The target is a 2Fe-2S ferredoxin-type domain-containing protein from an Acidobacteriota bacterium, with the sequence MQDELFQPYSRLIEIQIQDQSHQVPDNNILLRCFQYICLEDVSCGRFCWNQECKTCMIAYEVKSGEKKNALSCQTMVSDGMKITKISKELRWALRSILTEPAEKVF

The starting design is a 70-residue minibinder with the sequence DFIRELLEEFKKLDKATLREFYEENIERLLKLASASSSSEDKRKYNRLHGRIIFLAQTVYDRQEFKQSPQ

Predicted structure:
């Protein structure tokens, strides 16, 4: 059976979104990881999924403490990734899992 | 809208049926894109094609890893 669309087995890894831990499949772009967490709201959100817009913008920290900005539709997830800031569109799409009304939004 | 309707259908399907339903939707989009004389419309259909790919893949992943007894 050909299964090019549905990739071989992934494992769950942990990422943090504004100091909250979430398990998401490995080997994915980050925006798909958000879609995995909040399937309906991310799928139906105003995202282009092909880097034409900036509605999927996030900021994350690397181990040195340096912060990086990236489009989550163009960023591969990594285990332990710490997302510190998200776009307004992502804040709305992920509202059901965010516990703080924090000002960590672009 | 179309993505929401597609999502609701994908959520109901097992893996084999999900692939068939996805493939039917992709065929329809490819036909619309090839029939369009407008480059703007072709870009719109191509963008929708990518969204449907990601949607199907993510629904599949949630079925693989979702173990949430209430």
């Amino acid at each position: 059976m050909q299964d090019e669309l549905f990739q071989p087995y992934s494992r769950l890894i942990e990422i943090q979104i504004q100091d909250q831990s979430h398990q998401v499949p490995d080997n994915n772009i980050l925006l798909r990881c958000f879609q995995y967490i909040c399937l309906e709201d991310v799928s139906c959100g105003r995202f282009c999924w092909n880097q034409e817009c900036k509605t999927c913008m996030i900021a994350y920290e690397v181990k040195s403490g340096e912060k990086k900005n990236a489009l989550s539709c163009q960023t591969m997830v990594s285990d332990g990734m710490k997302i510190t800031k998200i776009s307004k569109e992502l804040r709305w799409a992920l509202r059901s899992i965010l516990t703080e009304p924090a000002e960590k939004v672009f | 809208d179309f993505i929401r309707e597609l999502l609701e259908e994908f959520k109901k399907l097992d893996k084999a049926t999900l692939r068939e339903f996805y493939e039917e939707n992709i065929e329809r989009l490819l036909k619309l894109a090839s029939a369009s004389s407008s480059s703007e419309d072709k870009r719109k259909y191509n963008r929708l094609h990518g969204r449907i790919i990601f949607l199907a893949q993510t629904v599949y992943d949630r079925q693989e890893f979702k173990q949430s007894p209430q």

The site on the target has three parts: an N-terminal stretch that includes Leu5, Phe6 and Tyr9, a helical surface running from Arg32 to Cys44, and a loop bearing Cys48, Trp49, Asn50 and Glu52. The binder's first helix lies against target Leu39, Glu40, Ser43 and Cys44, its second meets Leu5 and Phe6, and its third spans the site from Trp49 across Arg32 and Tyr36 to Phe6. All structures and effects on binding described here are computed, and none has been tested by experiment. Each mutant is built on, and compared with, the best design so far, termed the incumbent.

All told, the Gly50Asn mutant is predicted to bind the target more strongly than the starting design. Glycine at this third-helix position makes no lasting contact, whereas asparagine packs against target Trp49 and hydrogen-bonds to its backbone and to the target's own Asn50. A short amide is well suited to an exposed loop backbone, and these new bonds probably account for the gain. The mutant becomes the incumbent.

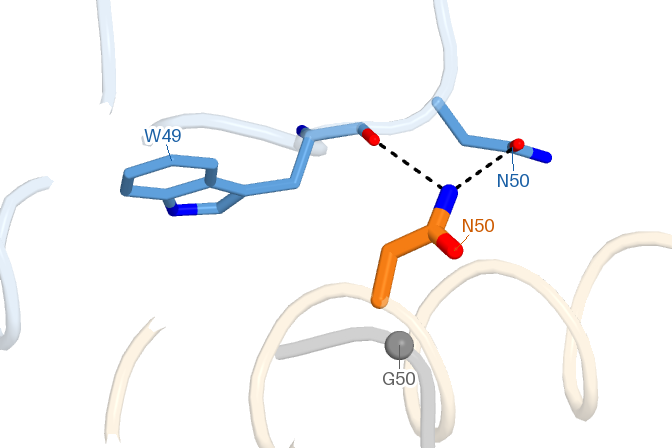
Gly50Asn beside target Trp49 and Asn50, with the old residue in gray, the new one in orange and the target's residues in blue. These views use one predicted model apiece and draw its polar contacts as dashes; the text goes by what most predictions agree on, which may be fewer bonds.

When Leu7Val/Lys15Ile is introduced, the modeled complex is about as tight as before. In the first helix, valine keeps leucine's packing against target Leu39 and Glu40, while in the second, Ile15 reaches target Phe6, which lysine did not steadily touch. Binder Tyr22 loses Phe6, however, so one contact may simply replace another. Neither substitution is kept.

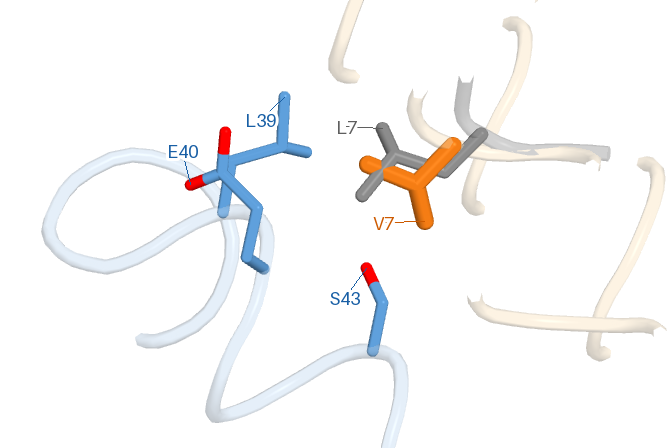
Leu7Val near target Leu39, Glu40 and Ser43.

There is reason to expect that Leu7Arg/Arg51His/Gln57Phe/Gln70Tyr makes binding much weaker. No reliable bound arrangement emerges, so only the old contacts offer clues. Arg7 brings a charge to a position that packed on target Leu39, and His51 is probably too short to reproduce arginine's hydrogen bonds to the backbone of target Ser43 and Gly45. Phe57 puts a ring where glutamine lay against target Arg32, while Gln70 had no stable partner. The fault cannot be assigned to any one substitution, and the incumbent stands.

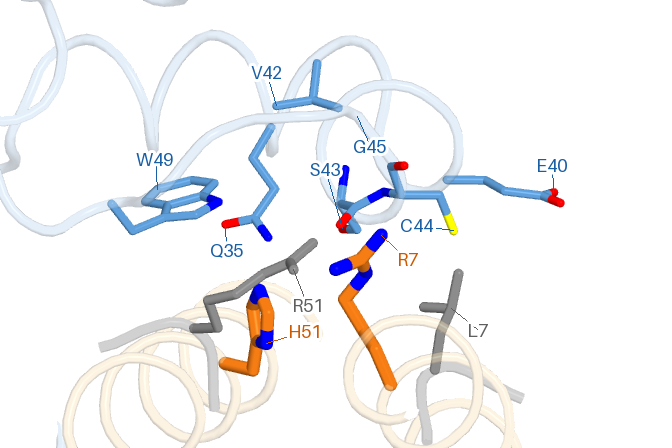
Arg51His and Leu7Arg, laid onto the earlier design's pose, near target Glu40, Ser43, Gly45 and Trp49.

Engineered into the incumbent alone, Leu7Val is predicted to preserve binding. Valine again packs on target Leu39 and Glu40, which suggests that the smaller aliphatic side chain suffices here. With no clear advantage, it is not adopted at this point.

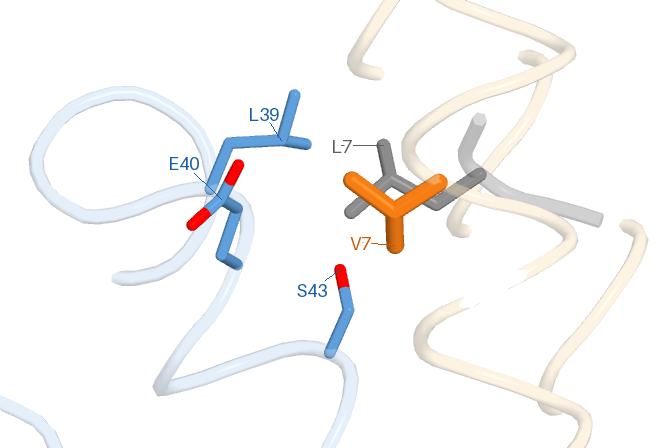
Leu7Val with target Leu39, Glu40 and Ser43.

On balance, the Leu7Val/Lys11Val/Arg47Ile/Phe65Val mutant is computed to bind more strongly. Val7 retains its contacts, and Val11 grazes target Leu39, where lysine had no steady partner in the incumbent. In the third helix, Ile47 gives up arginine's salt bridge to target Glu52 but still packs on Cys48, and binder Asn50 shifts its backbone hydrogen bond from Trp49 to Cys48. Val65, in the C-terminal loop, abandons phenylalanine's packing on target Tyr9, Arg11, Leu12, Pro25 and Tyr36. These contacts do not readily explain an improvement. Since Leu7Val alone was neutral, the gain presumably involves the other substitutions, and all four are carried forward.

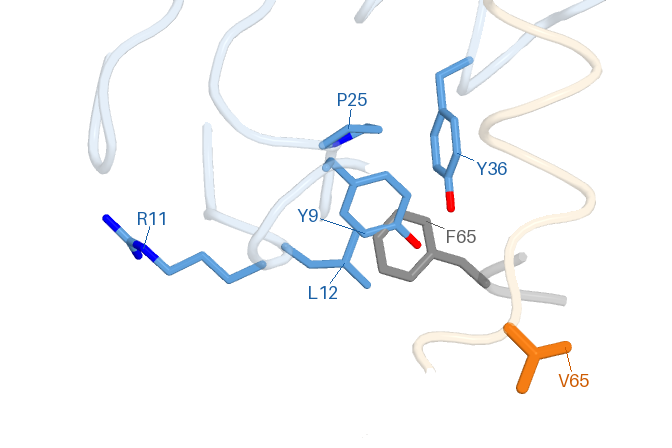
Phe65Val opposite target Tyr9, Arg11, Leu12, Pro25 and Tyr36.

With Arg62Val/Glu64Leu in place, the predicted complex is far weaker. Arg62, at the end of the third helix, had hydrogen-bonded to the backbone of target Tyr36 and packed on Tyr36 and Leu39, while Glu64 lay against Pro8 and Tyr9. Val62 instead meets Phe6 and Gln7, and Leu64 meets Leu5 and Phe6, indicating a shifted pose. Valine cannot supply arginine's side-chain hydrogen bond, a plausible cause, although the two substitutions are not separated. Both are discarded.

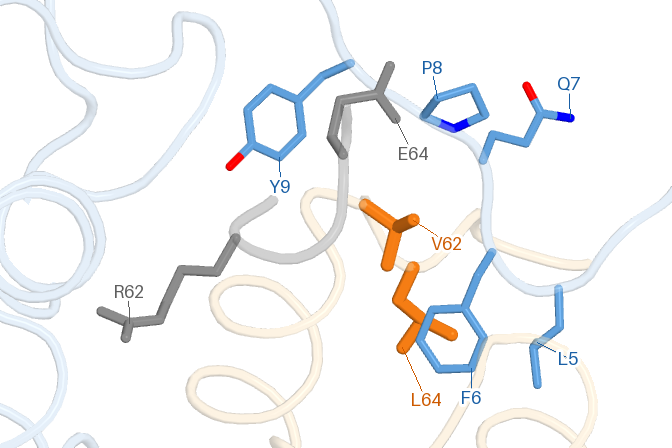
Arg62Val and Glu64Leu, with the old binder laid onto the new pose, near target Leu5, Phe6, Gln7, Pro8 and Tyr9.

Glu8Arg is expected to make binding neither stronger nor weaker. It replaces a like-charge encounter between the first helix and target Glu40 with a salt bridge. Such a pair may yield little at a protein surface, where water already screens the charges. The incumbent keeps Glu8.

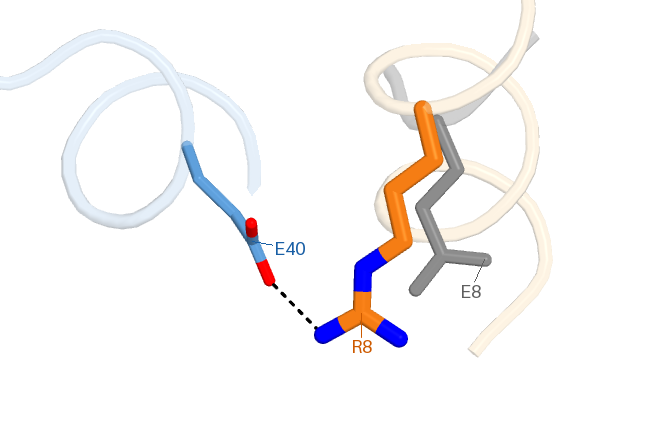
Glu8Arg facing target Glu40.

Placed in the incumbent, Ile47Gln loosens predicted binding. Glutamine hydrogen-bonds to target Glu52, but isoleucine's packing on Cys48 disappears, along with the bond from binder Asn50 to the Cys48 backbone. Contact with Cys48, which both arginine and isoleucine provided, thus seems to matter more than a polar link to Glu52. Ile47 stays.

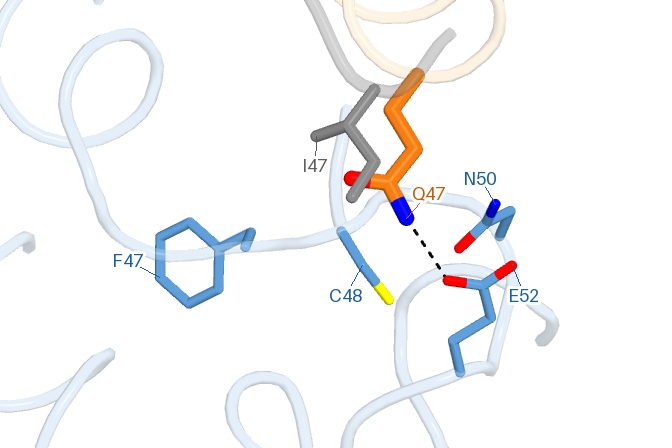
Ile47Gln beside target Phe47, Cys48, Asn50 and Glu52.

Overall, the Leu18Trp mutant is modeled as binding much more weakly. Both side chains pack on target Phe6 from the second helix, but with tryptophan, distant contacts lapse: binder Asn50 loses target Cys48, Asp61 loses Pro25, and Glu64 loses Tyr9, which binder Val65 now touches. The bulky indole may disturb how the whole binder sits. Leucine is retained.

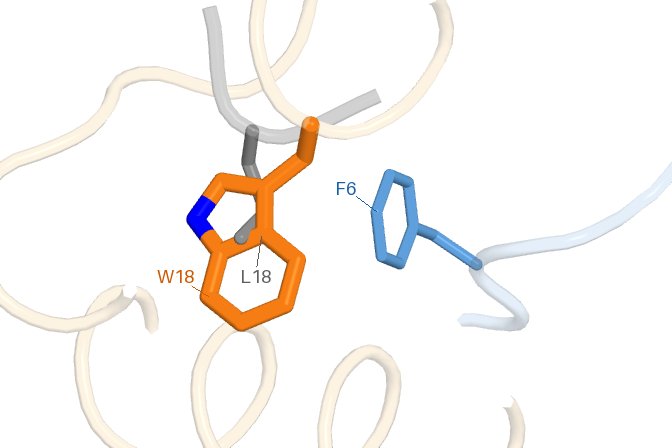
Leu18Trp against target Phe6.

When Ile52Val/Phe54Asn is introduced, the computed complex is tighter. Position 52 has no steady contact with the target before or after. Phe54, in the middle of the third helix, had packed on target Ile29, Arg32 and Trp49; asparagine keeps the latter two and adds a hydrogen bond to Arg32. The polar network rearranges, with binder Gln57, Thr58 and Asp61 giving up their bonds to Arg32 and Asp61 bonding to target Asn28. An amide oxygen is a natural partner for arginine, but Val52 could also contribute through the binder's own packing. The pair enters the incumbent.

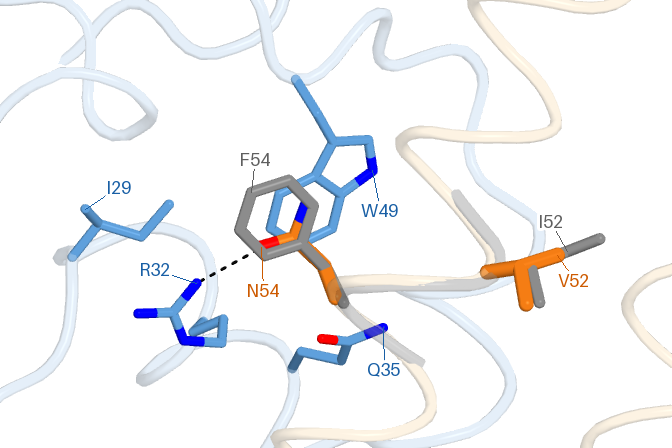
Phe54Asn and Ile52Val, with target Ile29, Arg32, Gln35 and Trp49.

There is reason to expect that Ser68Glu leaves binding essentially unchanged. Neither residue engages the target steadily from this position in the C-terminal loop, so the added charge has no evident partner. It is not kept.

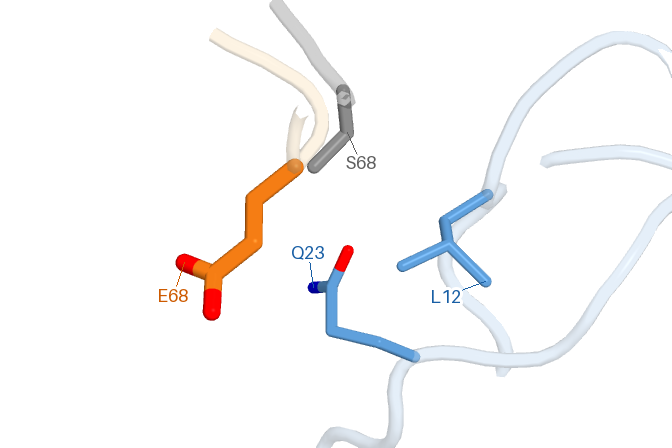
Ser68Glu with target Leu12 and Gln23.

Built into the incumbent, Ala16Pro is predicted to preserve binding. Neither side chain contacts the target, and the position lies early in the second helix, where proline is often tolerated. Elsewhere, binder Gln57 gains contact with target Gln7 as binder Tyr60 loses Pro8. Alanine remains.

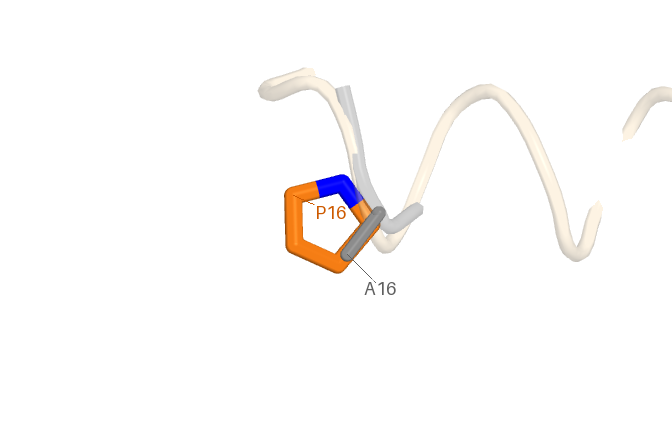
Ala16Pro, with no target residue close enough to be drawn.

All told, the Glu23Leu mutant is expected to bind more strongly. Glutamate in the second helix only brushed target Leu5, whereas leucine packs against it. Replacing a carboxylate with a hydrocarbon probably covers this nonpolar side chain without the cost of stripping water from a charge. The mutant becomes the incumbent.

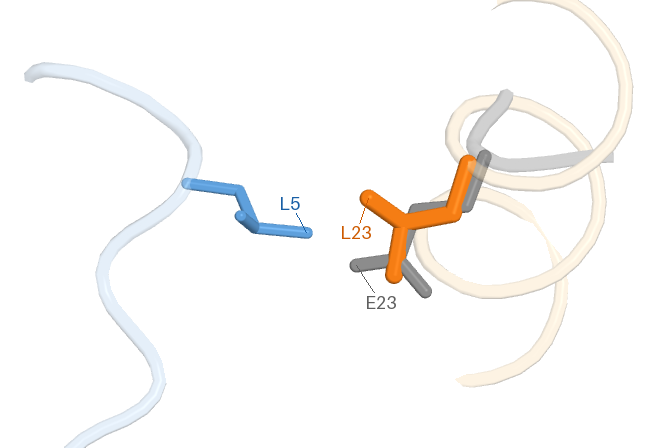
Glu23Leu beside target Leu5.

When Ser68Glu is introduced into this new background, the modeled complex is no different in strength. Serine skims target Leu12, and glutamate skims Leu12 and Gln23, contacts apparently too glancing to matter. Serine is again retained.

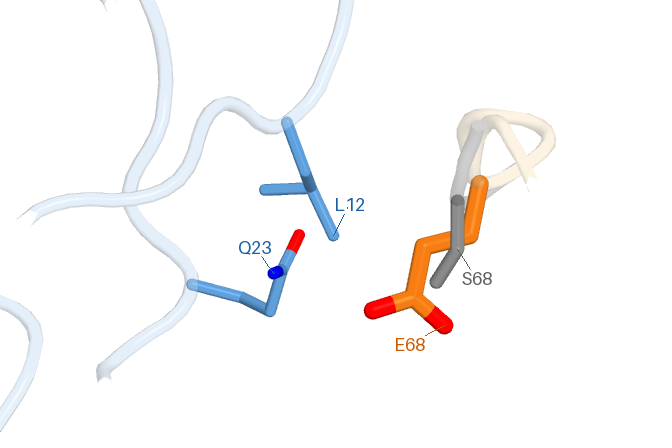
Ser68Glu near target Leu12 and Gln23.

The prediction for Arg4Pro/Arg19Asn/Asn50Ala/Asn54Gln is much weaker binding. Pro4 still touches target Cys44 but forfeits arginine's salt bridge to Glu40 and may strain the first helix. Asn19 keeps target Phe6 but loses the packing on Leu5 and the salt bridge to Asp3. Ala50 cannot make the side-chain bond to the Cys48 backbone, and Gln54 still hydrogen-bonds to Arg32 but no longer packs on it. The polar losses together offer a likely explanation, though their shares are unknown, and the mutant is set aside.

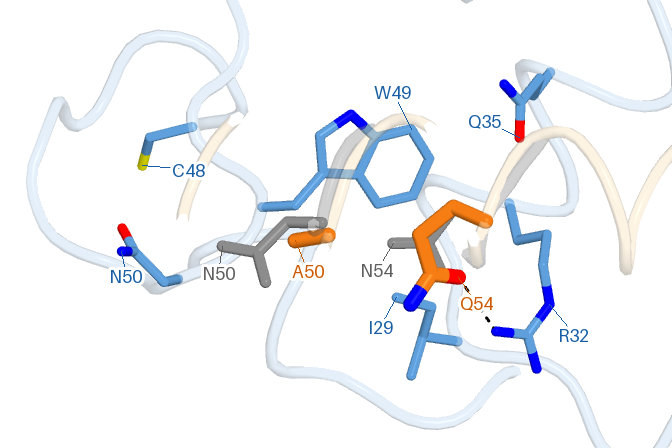
Asn54Gln and Asn50Ala near target Arg32, Cys48, Trp49 and Asn50.

Engineered into the incumbent, Arg4Tyr/Val7Phe/Arg19Phe/Asn54Leu greatly loosens predicted binding. The mutant has no dependable pose from which to read contacts. Its side chains cannot form the former salt bridges to target Glu40 and Asp3 or the hydrogen bond from position 54 to Arg32, and Phe7 may crowd target Leu39. Any of these could contribute, and none of the substitutions is kept.

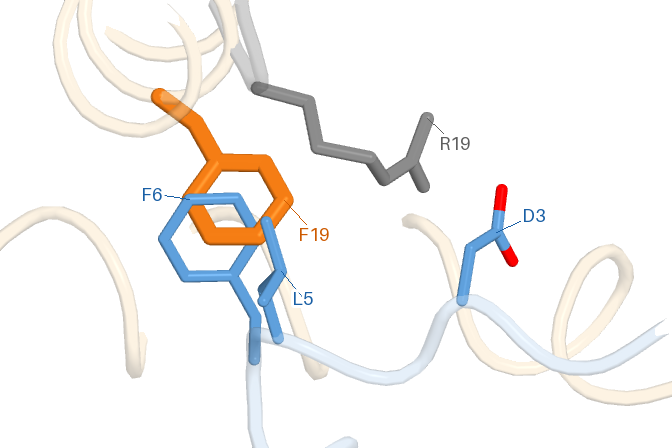
Arg19Phe, laid onto the earlier design's pose, near target Asp3, Leu5 and Phe6.

The best design is therefore the one established by Glu23Leu, carrying Leu7Val/Lys11Val/Glu23Leu/Arg47Ile/Gly50Asn/Ile52Val/Phe54Asn/Phe65Val. It is predicted to bind far more strongly than the starting design, through a confidently modeled interface. Its sequence is DFIRELVEEFVKLDKATLREFYLENIERLLKLASASSSSEDKRKYNILHNRVINLAQTVYDRQEVKQSPQ

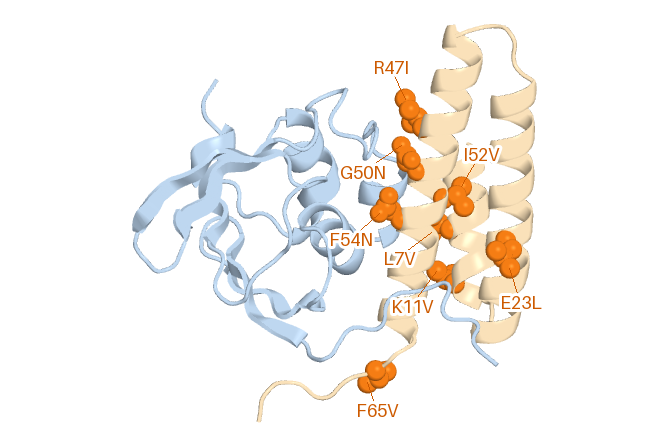
The final complex, with the target in pale blue, the binder in pale orange and the side chains that differ from the start as orange spheres.

Against this target, the predictions favor aliphatic side chains of modest size on the nonpolar patches: binder Leu18 on target Phe6, Leu23 on Leu5, Ile47 on Cys48, and valine or leucine at position 7 on Leu39. They also favor short amides in the third helix, with binder Asn50 bonding to the backbone of the target's Cys48–Trp49 loop and Asn54 to Arg32, although Asn54 is supported only in combination with Val52. Binder Thr58 and Asp61, never varied, complete the central interface around target Gln35, Tyr36 and Asn28.

The models further favor keeping binder Arg4 and Arg19 opposite target Glu40 and Asp3, and Arg51 and Arg62 at the backbone of Ser43 and Tyr36. Every mutant that removes any of these arginines is predicted to bind much more weakly, though each carries other changes too. The clearest substitutions to avoid are tryptophan at position 18 and glutamine at position 47, while an added salt bridge at position 8 or a charge at position 68 brings no predicted benefit.